Substitutions in a nanobody modelled against a HicB family antitoxin

The surface covered by the nanobody (VHH, 126 residues) combines β-strands, a small hydrophobic patch and a long, glutamate-rich loop. It belongs to a type II toxin-antitoxin system HicB family antitoxin from Roseiconus nitratireducens, and the sequence used may be a single domain of that protein. All structures and binding outcomes described here come from computation, not from experiment.

Target sequence: MRRHVFQALLTPDEECGGYTICALHYPGVVSEGETLEEAKEGISEAFLAMLESRVAHGESMMYSDLPVVEQEENSRVIRIVVDG

Starting nanobody: EVQLVESGGGLVQPGGSLRLSCAASGRTFNIVLMAWFRQAPGQEREFVAGIIVNSPYVLYADSVRGRFTNSRDNSKNTLYLQMNSLRAEDTAVYYCAAAEDGEERSISKAEDYDYWGQGTLVTVSS

Predicted complex (target, then binder):
């Protein structure tokens, strides 16, 4: 069992409820959920899938320079711990 | 130990522009958020704009969206706030703040920030 720790950006959807979540330093690792717990589970699963894909294909795990992206003021940075 | 030093404040006419700078020094490797807050006389301190360090994400209060641009020089520990189309309501002391990594950080909540500069005064007056 391998433990991974990463930061995620969590954004509540105040209109419809629920959350979107993305890994801060791993572009393309995103998820969503109706509850905070569901969003955390989703991003954990997406993170592990990304790791398996990058190891299998030899891809870099570093994010590249990306265009500036505006985010909602109600967003939060949270720490995610994943056992994989 | 992180020190933040703001500069660039001053007096400007409505419709004018100013650029604020916040230089960070010390043990900055653990900083994950940097932001600008402002406080006008008789009001509570409010979030203006923020960035998530080492990411493309920037955030703005609705009152400044489209007029202010927040940016950071990747080769320097300096946060910039370009303020355009300034209005009298933008008059305030502007504070730079920074937060270390933690279990959870709300980007717009001042109480989640660990380090603060002393502020720089922006006055918008005809």
């Amino acid at each position: 069992m391998r433990r991974h720790v990463f930061q995620a950006l969590l954004t509540p959807d105040e209109e419809c409820g629920g959350y979107t979540i993305c890994a801060l330093h791993y572009p393309g690792v995103v998820s969503e959920g109706e509850t905070l717990e569901e969003a955390k589970e989703g991003i954990s699963e997406a993170f592990l899938a990304m790791l398996e894909s990058r190891v299998a294909h030899g891809e870099s795990m570093m994010y590249s320079d990306l265009p500036v992206v505006e985010q909602e003021e109600n967003s939060r940075v949270i720490r995610i711990v994943v056992d994989g | 130990e992180v020190q933040l030093v703001e500069s660039g404040g001053g007096l400007v006419q409505p419709g004018g522009s100013l650029r604020l700078s916040c230089a960070a020094s010390g043990r900055t490797f653990n900083i994950v958020l940097m932001a600008w807050f402002r406080q006008a006389p008789g009001q509570e301190r409010e979030f203006v704009a923020g960035i998530i360090v080492n990411s493309p994400y920037v955030l703005y209060a609705d009152s400044v969206r489209g007029r202010f641009t927040n940016s950071r020089d990747n080769s320097k520990n300096t946060l910039y706030l370009q303020m355009n189309s300034l209005r009298a309501e933008d008059t305030a002391v502007y504070y730079c703040a920074a937060a270390e990594d933690g279990e959870e950080r709300s980007i717009s909540k001042a109480e989640d920030y660990d380090y603060w500069g002393q502020g720089t005064l922006v006055t918008v007056s005809s």

Residues are numbered sequentially along each chain, not by an antibody scheme. At the outset, the binder's CDR2 lies over target Leu9 and Leu24 and pairs with the loop backbone at Val69 and Gln71. CDR3 hydrogen-bonds to the target backbone at Ser75, Val77 and Arg79. Each design is compared with the template, the best design up to that point. Substitutions always refer to the binder.

(1) Tyr57→Ser in CDR2, with Ser106→Gly in CDR3, leaves the ranking essentially unchanged. The tyrosine rests against target Leu9, Leu24, Val69 and Gln71, whereas the serine reaches only Gln71, to which it hydrogen-bonds. Binder Ile52 also loses Leu9. Position 106 only grazes target Ser75 and Arg76 in either form. The pair is tolerated despite the loss of hydrophobic contact, and the starting design remains the template.

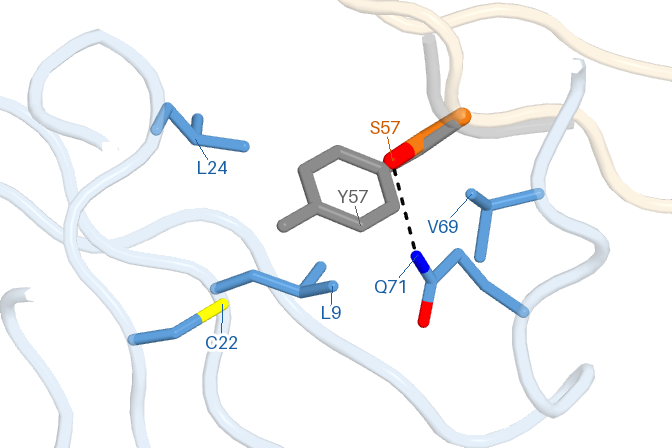
Tyr57→Ser beside target Leu9, Cys22, Leu24, Val69 and Gln71, with the old side chain in gray, the new one in orange and target residues in blue. Throughout, dashed lines are the polar contacts of just the one model drawn; the description keeps to bonds found in a majority of the models.

(2) Pro56→Tyr in CDR2, with Ser108→Tyr in CDR3, ranks worse. In the template, Pro56 touches target Leu66 and Val69 and shares a backbone hydrogen bond with Val69, while Ser108 hydrogen-bonds to the backbone of target Glu73. The new complex cannot be modelled reliably, so the tyrosines' contacts are unknown. Either ring may be too large for its site, and neither is kept.

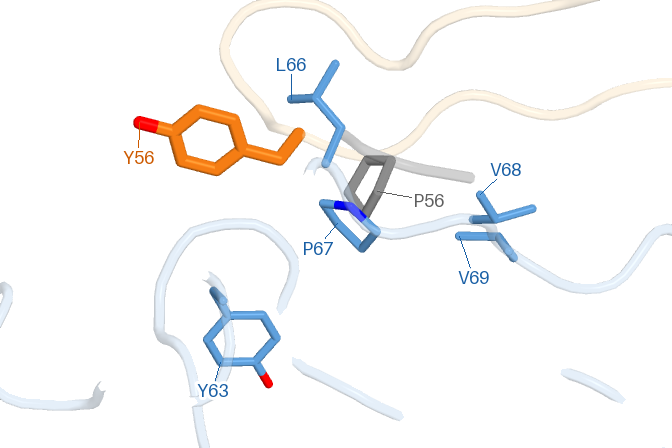
Pro56→Tyr near target Tyr63, Leu66, Pro67, Val68 and Val69.

(3) Arg105→Ile in CDR3 is predicted to stabilize the complex. Both residues make the same backbone hydrogen bond with target Val77. Elsewhere, binder Glu103 gains a salt bridge to target Arg79, although binder Asp62 comes close to the like-charged target Glu72. Isoleucine is β-branched and favors an extended backbone, so it may hold CDR3 in a shape suited to strand pairing. This design becomes the template.

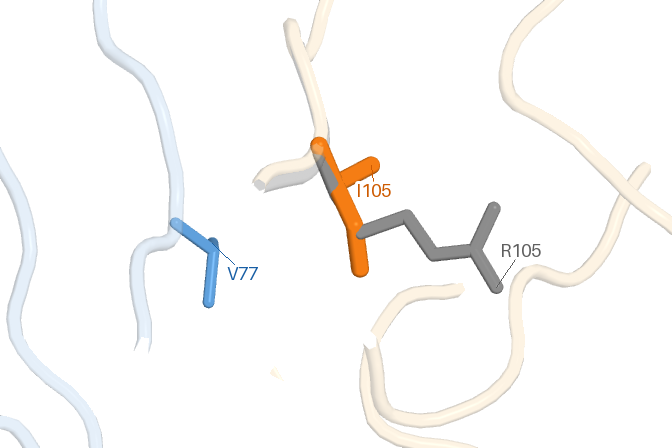
Arg105→Ile opposite target Val77.

(4) Val32→Tyr in CDR1, with Glu103→Trp in CDR3, is predicted to destabilize the complex. Tyr32 makes fuller contact with target Gln7 than valine does. Trp103 keeps the backbone bond to target Arg79 and lies against Arg79 and Val81, but cannot form the salt bridge. Binder Ile107 also loses contact with target Val77. The added bulk may disturb the seating of CDR3, though the two effects cannot be separated, and both substitutions are dropped.

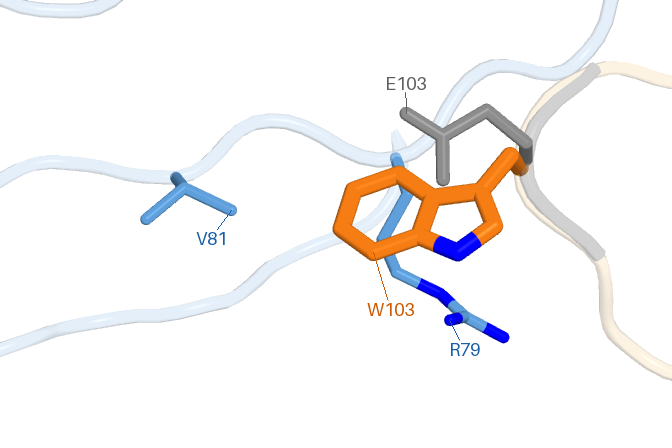
Glu103→Trp beside target Arg79 and Val81.

(5) With Leu59→Arg in CDR2, the design ranks worse and is set aside. Leucine rests on target Gln71. Arginine hydrogen-bonds to that residue's backbone, reaches Glu72 and forms a salt bridge with Glu73. However, binder Phe47, Ile52 and Pro56 lose their contacts with target Glu73, Leu9 and Val69, respectively. A positive charge suits the acidic loop in principle, but an exposed ion pair probably does not repay the lost packing.

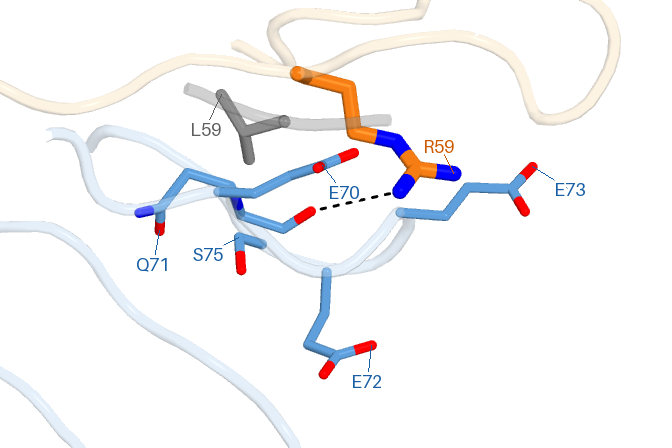
Leu59→Arg facing target Glu70, Gln71, Glu72, Glu73 and Ser75.

(6) Glu104→Phe in CDR3 also ranks below the template, which is retained. Both side chains lie against target Arg76 and Ile78, but only glutamate forms a salt bridge with Arg76. Binder Ile107 gains contact with that arginine, and the close approach of binder Asp62 to target Glu72 disappears. Since these changes do not compensate, the lost charge pair is the likely cause.

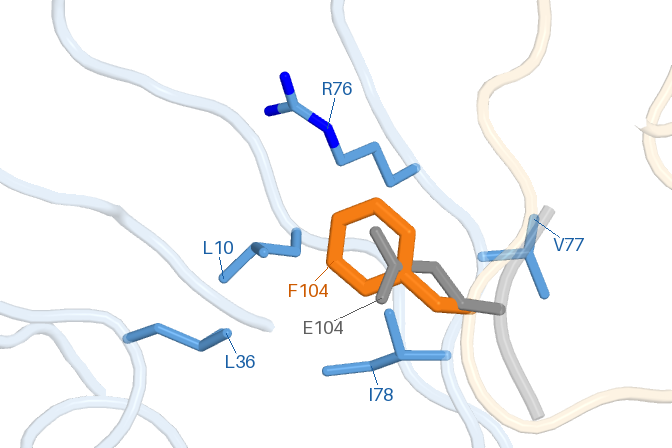
Glu104→Phe with target Leu10, Leu36, Arg76, Val77 and Ile78.

(7) Combining Ser55→Ile in CDR2 with Glu103→Tyr in CDR3 is predicted to destabilize the complex. Ile55 settles against target Leu24, His25 and Tyr63, which serine only skims, but its neighbors suffer: binder Asn54 loses its hydrogen bond to target His25, and Pro56 loses packing against Val69. Tyr103 retains the backbone bond to target Arg79 without the salt bridge. Either substitution could be responsible, and neither is carried forward.

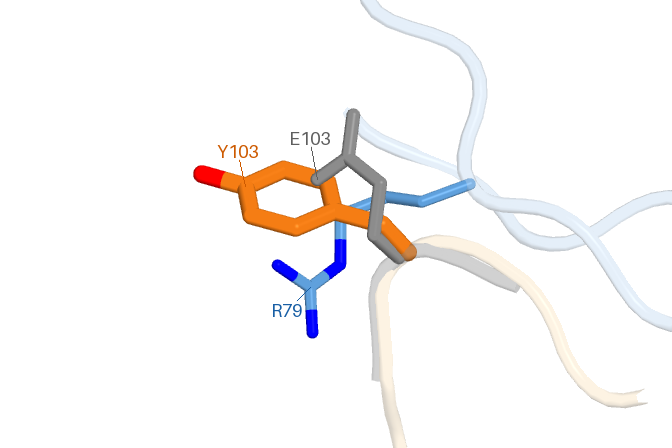
Glu103→Tyr next to target Arg79.

(8) Ile105→Leu in CDR3 gives a worse ranking, so isoleucine stays. The backbone bond to target Val77 persists. Farther away, binder Asn54 loses its bond to target His25, while binder Leu59 and Arg65 gain contacts with the acidic loop. Because the two side chains are isomers, hydrophobicity alone is unlikely to explain the preference. Leucine, like the original arginine, lacks the β-branch that favors a strand.

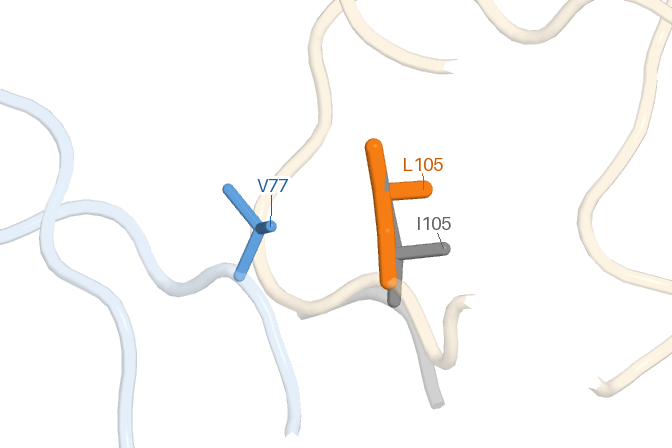
Ile105→Leu opposite target Val77.

(9) Ser106→Glu in CDR3 has little effect on predicted stability. Glutamate lies against target Arg76, which serine scarcely reaches, but forms no salt bridge with it. The bridge between binder Glu103 and target Arg79 is lost. An opposite charge nearby evidently does not guarantee a useful ion pair, and the template stands.

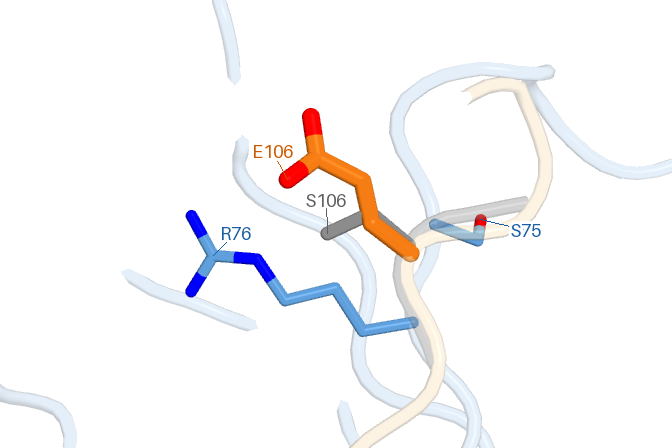
Ser106→Glu beside target Ser75 and Arg76.

(10) Shortening a CDR3 side chain by Glu104→Asp yields a design that ranks level with the template. Aspartate gives up some packing against target Arg76 but keeps the salt bridge and the contact with Ile78. Together with the phenylalanine result, this suggests that negative charge matters more here than length. Glutamate is retained.

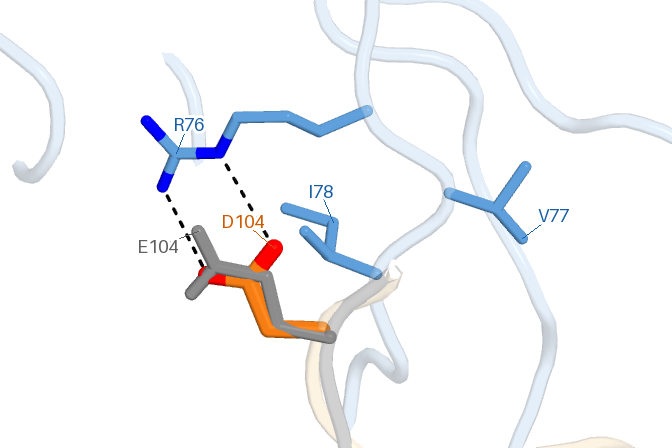
Glu104→Asp with target Arg76, Val77 and Ile78.

(11) Ser106→Ala in CDR3 is predicted to be neutral and is not adopted. The methyl group touches target Arg76 more steadily than serine does, with no other change in contacts. The serine hydroxyl therefore appears to contribute little.

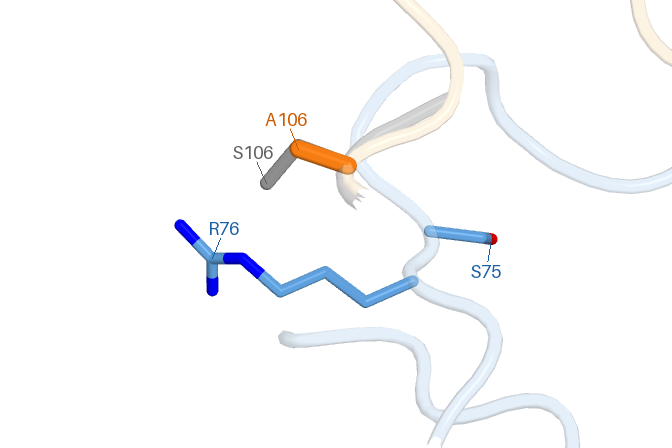
Ser106→Ala beside target Ser75 and Arg76.

(12) The ranking hardly moves with Asn54→His in CDR2. Both residues hydrogen-bond to target His25 through their backbone, an interaction that needs no particular side chain. This probably explains the indifference, and asparagine remains.

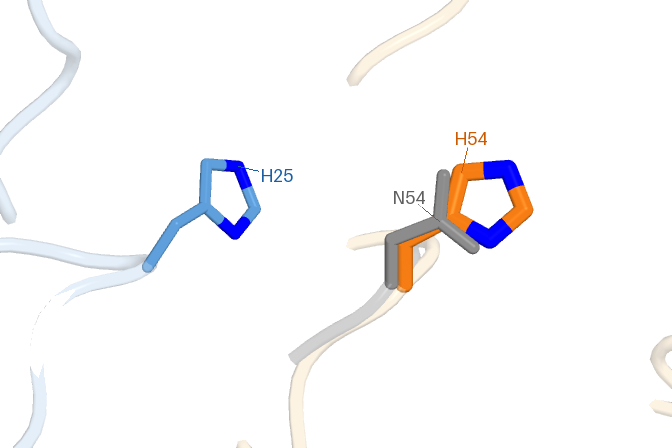
Asn54→His near target His25.

(13) Ile107→Val in CDR3 ranks better. Valine preserves the backbone bond and packing with target Ser75, but no longer reaches Val77. The contacts alone do not explain the gain. One possibility is that a smaller residue, still β-branched, lets the paired strands sit together more comfortably. The template now carries Ile105 and Val107.

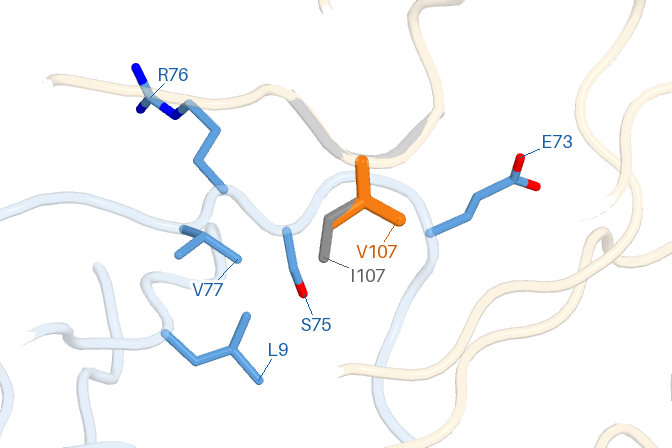
Ile107→Val among target Leu9, Glu73, Ser75, Arg76 and Val77.

(14) Tyr57→Ile in CDR2 neither stabilizes nor destabilizes the predicted complex appreciably. In this template, tyrosine covers target Leu9, Cys22, Leu24 and Val69, while isoleucine touches only Leu24 and Gln71. Binder Ile52 loses Leu9 and Val77, but binder Ser55 and Asp62 gain hydrogen bonds to target Leu24 and Glu73, respectively. These may offset the lost packing. As in design 1, the ring seems dispensable, although it is kept.

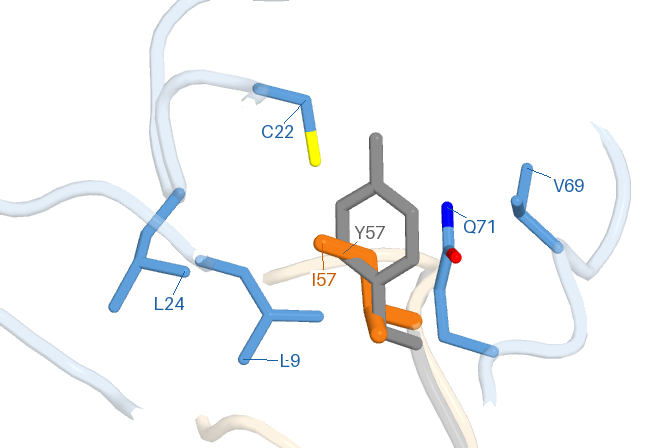
Tyr57→Ile over target Leu9, Cys22, Leu24, Val69 and Gln71.

(15) Gly102→Ile with Ile105→Trp, both in CDR3, is predicted to destabilize the complex severely. Like glycine, Ile102 makes only marginal contact, here with target Gln7 and Arg79. Trp105 keeps the backbone bond to target Val77 and adds side-chain contact, but binder Ile52 loses Val77 and Glu103 loses its salt bridge to Arg79. Crowding, loss of the β-branch at 105 or reduced flexibility at 102 could each contribute. The pair is discarded.

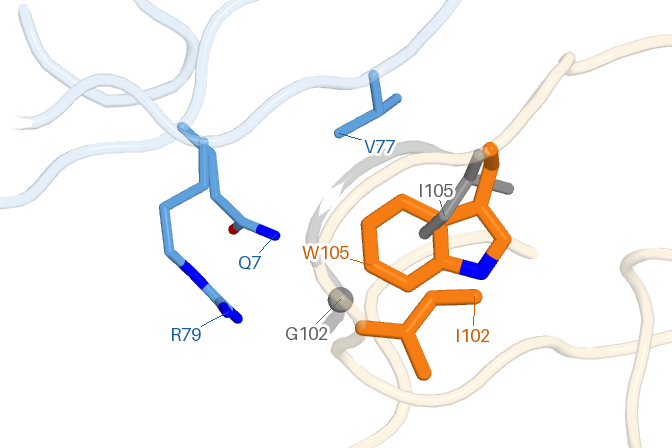
Gly102→Ile and Ile105→Trp with target Gln7, Val77 and Arg79.

(16) Val32→Ile in CDR1, with Gly102→Ala in CDR3, is predicted to stabilize the complex. Valine just brushes target Gln7, whereas isoleucine contacts both Gln7 and Leu24. Ala102, like glycine, hardly reaches target Arg79. Binder Asp101 gains packing against Gln7 and Asp62 gains a hydrogen bond to target Glu73, while the Glu103 salt bridge is lost. Isoleucine may fill a small gap and alanine may stiffen the loop, but neither is tested alone. Both enter the template.

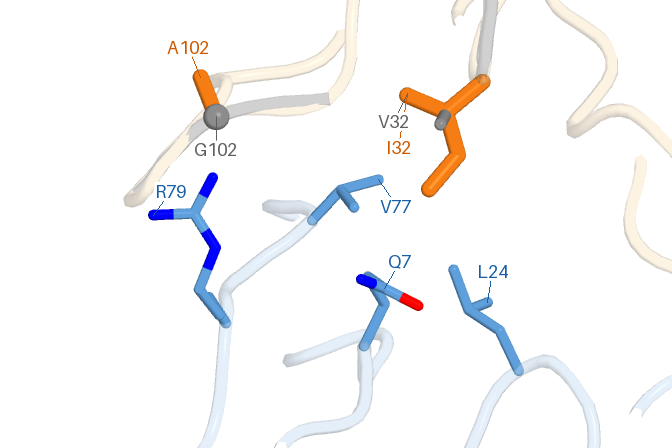
Val32→Ile and Gly102→Ala with target Gln7, Leu24, Val77 and Arg79.

(17) Ser106→Arg in CDR3 ranks on a par with the template and is not kept. The arginine lies against target Arg76 despite their like charges, and binder Ser108 loses its hydrogen bond to the backbone of target Glu73. With small, acidic and basic residues all tolerated, this side chain probably remains largely exposed to solvent.

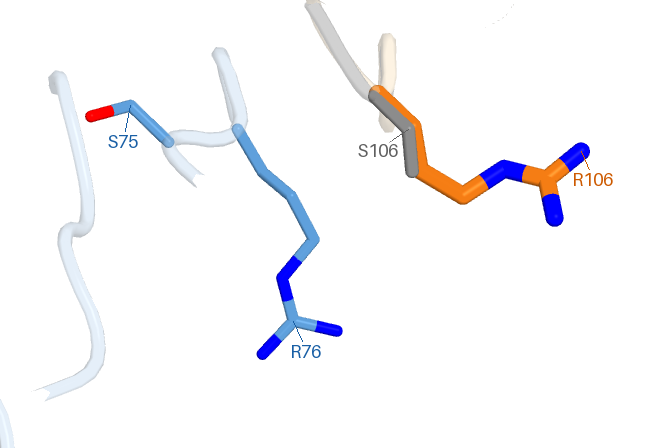
Ser106→Arg beside target Ser75 and Arg76.

(18) Ala110→Arg in CDR3 makes no appreciable difference to the ranking. Neither residue has a persistent contact with the target, so the added charge presumably finds no partner. Alanine stays.

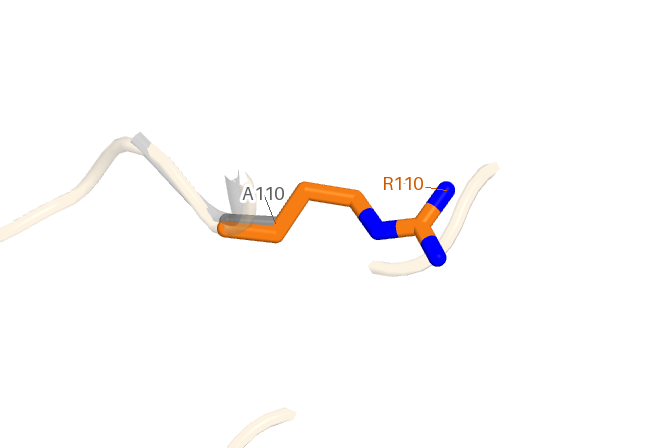
Ala110→Arg, with no target residue near enough to be drawn.

(19) Val58→Leu in CDR2 leaves predicted stability much as it was. Leucine maintains the backbone bonds to target Val69 and Gln71 and the contact with Val68, but loses contact with Glu70. The backbone pairing seems to matter more than the choice between these side chains, and valine is retained.

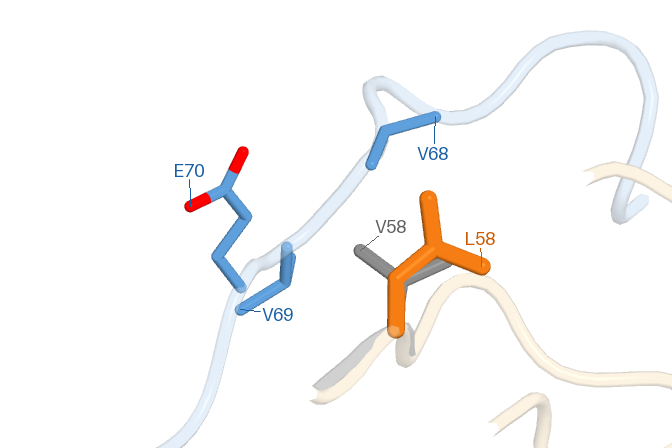
Val58→Leu along target Val68, Val69 and Glu70.

The best design overall is design 16, which carries Val32→Ile, Gly102→Ala, Arg105→Ile and Ile107→Val. It ranks far better than the starting nanobody, and its interface is predicted with moderate confidence.

Final nanobody: EVQLVESGGGLVQPGGSLRLSCAASGRTFNIILMAWFRQAPGQEREFVAGIIVNSPYVLYADSVRGRFTNSRDNSKNTLYLQMNSLRAEDTAVYYCAAAEDAEEISVSKAEDYDYWGQGTLVTVSS

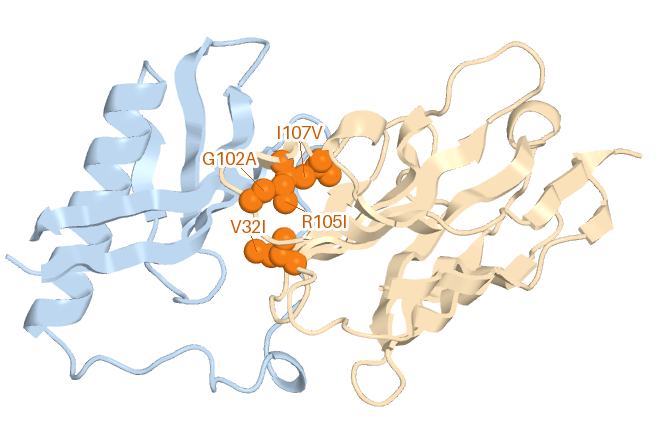
The whole final complex, with the target in pale blue, the binder in pale orange and side chains that differ from the start as orange spheres.

The predictions favor a binder that pairs with this target's backbone along two stretches. Binder positions 103, 105 and 107 bond to target Arg79, Val77 and Ser75, while positions 56 and 58 bond to target Val69 and Gln71. Along the CDR3 stretch, compact β-branched side chains do best: isoleucine at 105, which also touches Val77 in the final model, and valine at 107. Position 104 prefers an acid, either glutamate or aspartate, facing target Arg76. Binder Asp101 pairs with target Arg79 and binder Arg65 with target Glu70 and Glu72, though neither is varied here. The Glu103 salt bridge appears optional, since the best design lacks it.

Binder Ile32, Ile52 and Tyr57 cover the patch around target Leu24, and the modest enlargement to Ile32 is favored together with Ala102. Positions 54, 57, 58, 106 and 110 accept the alternatives tried, without predicted benefit.

The predictions argue against phenylalanine at 104, leucine at 105 and arginine at 59. They also caution against large residues at 32, 55, 56, 102, 103, 105 and 108, although those are tested only in pairs. On this surface, additional contacts from one side chain often come at the expense of its neighbors, and the models favor small adjustments that preserve the backbone pairing.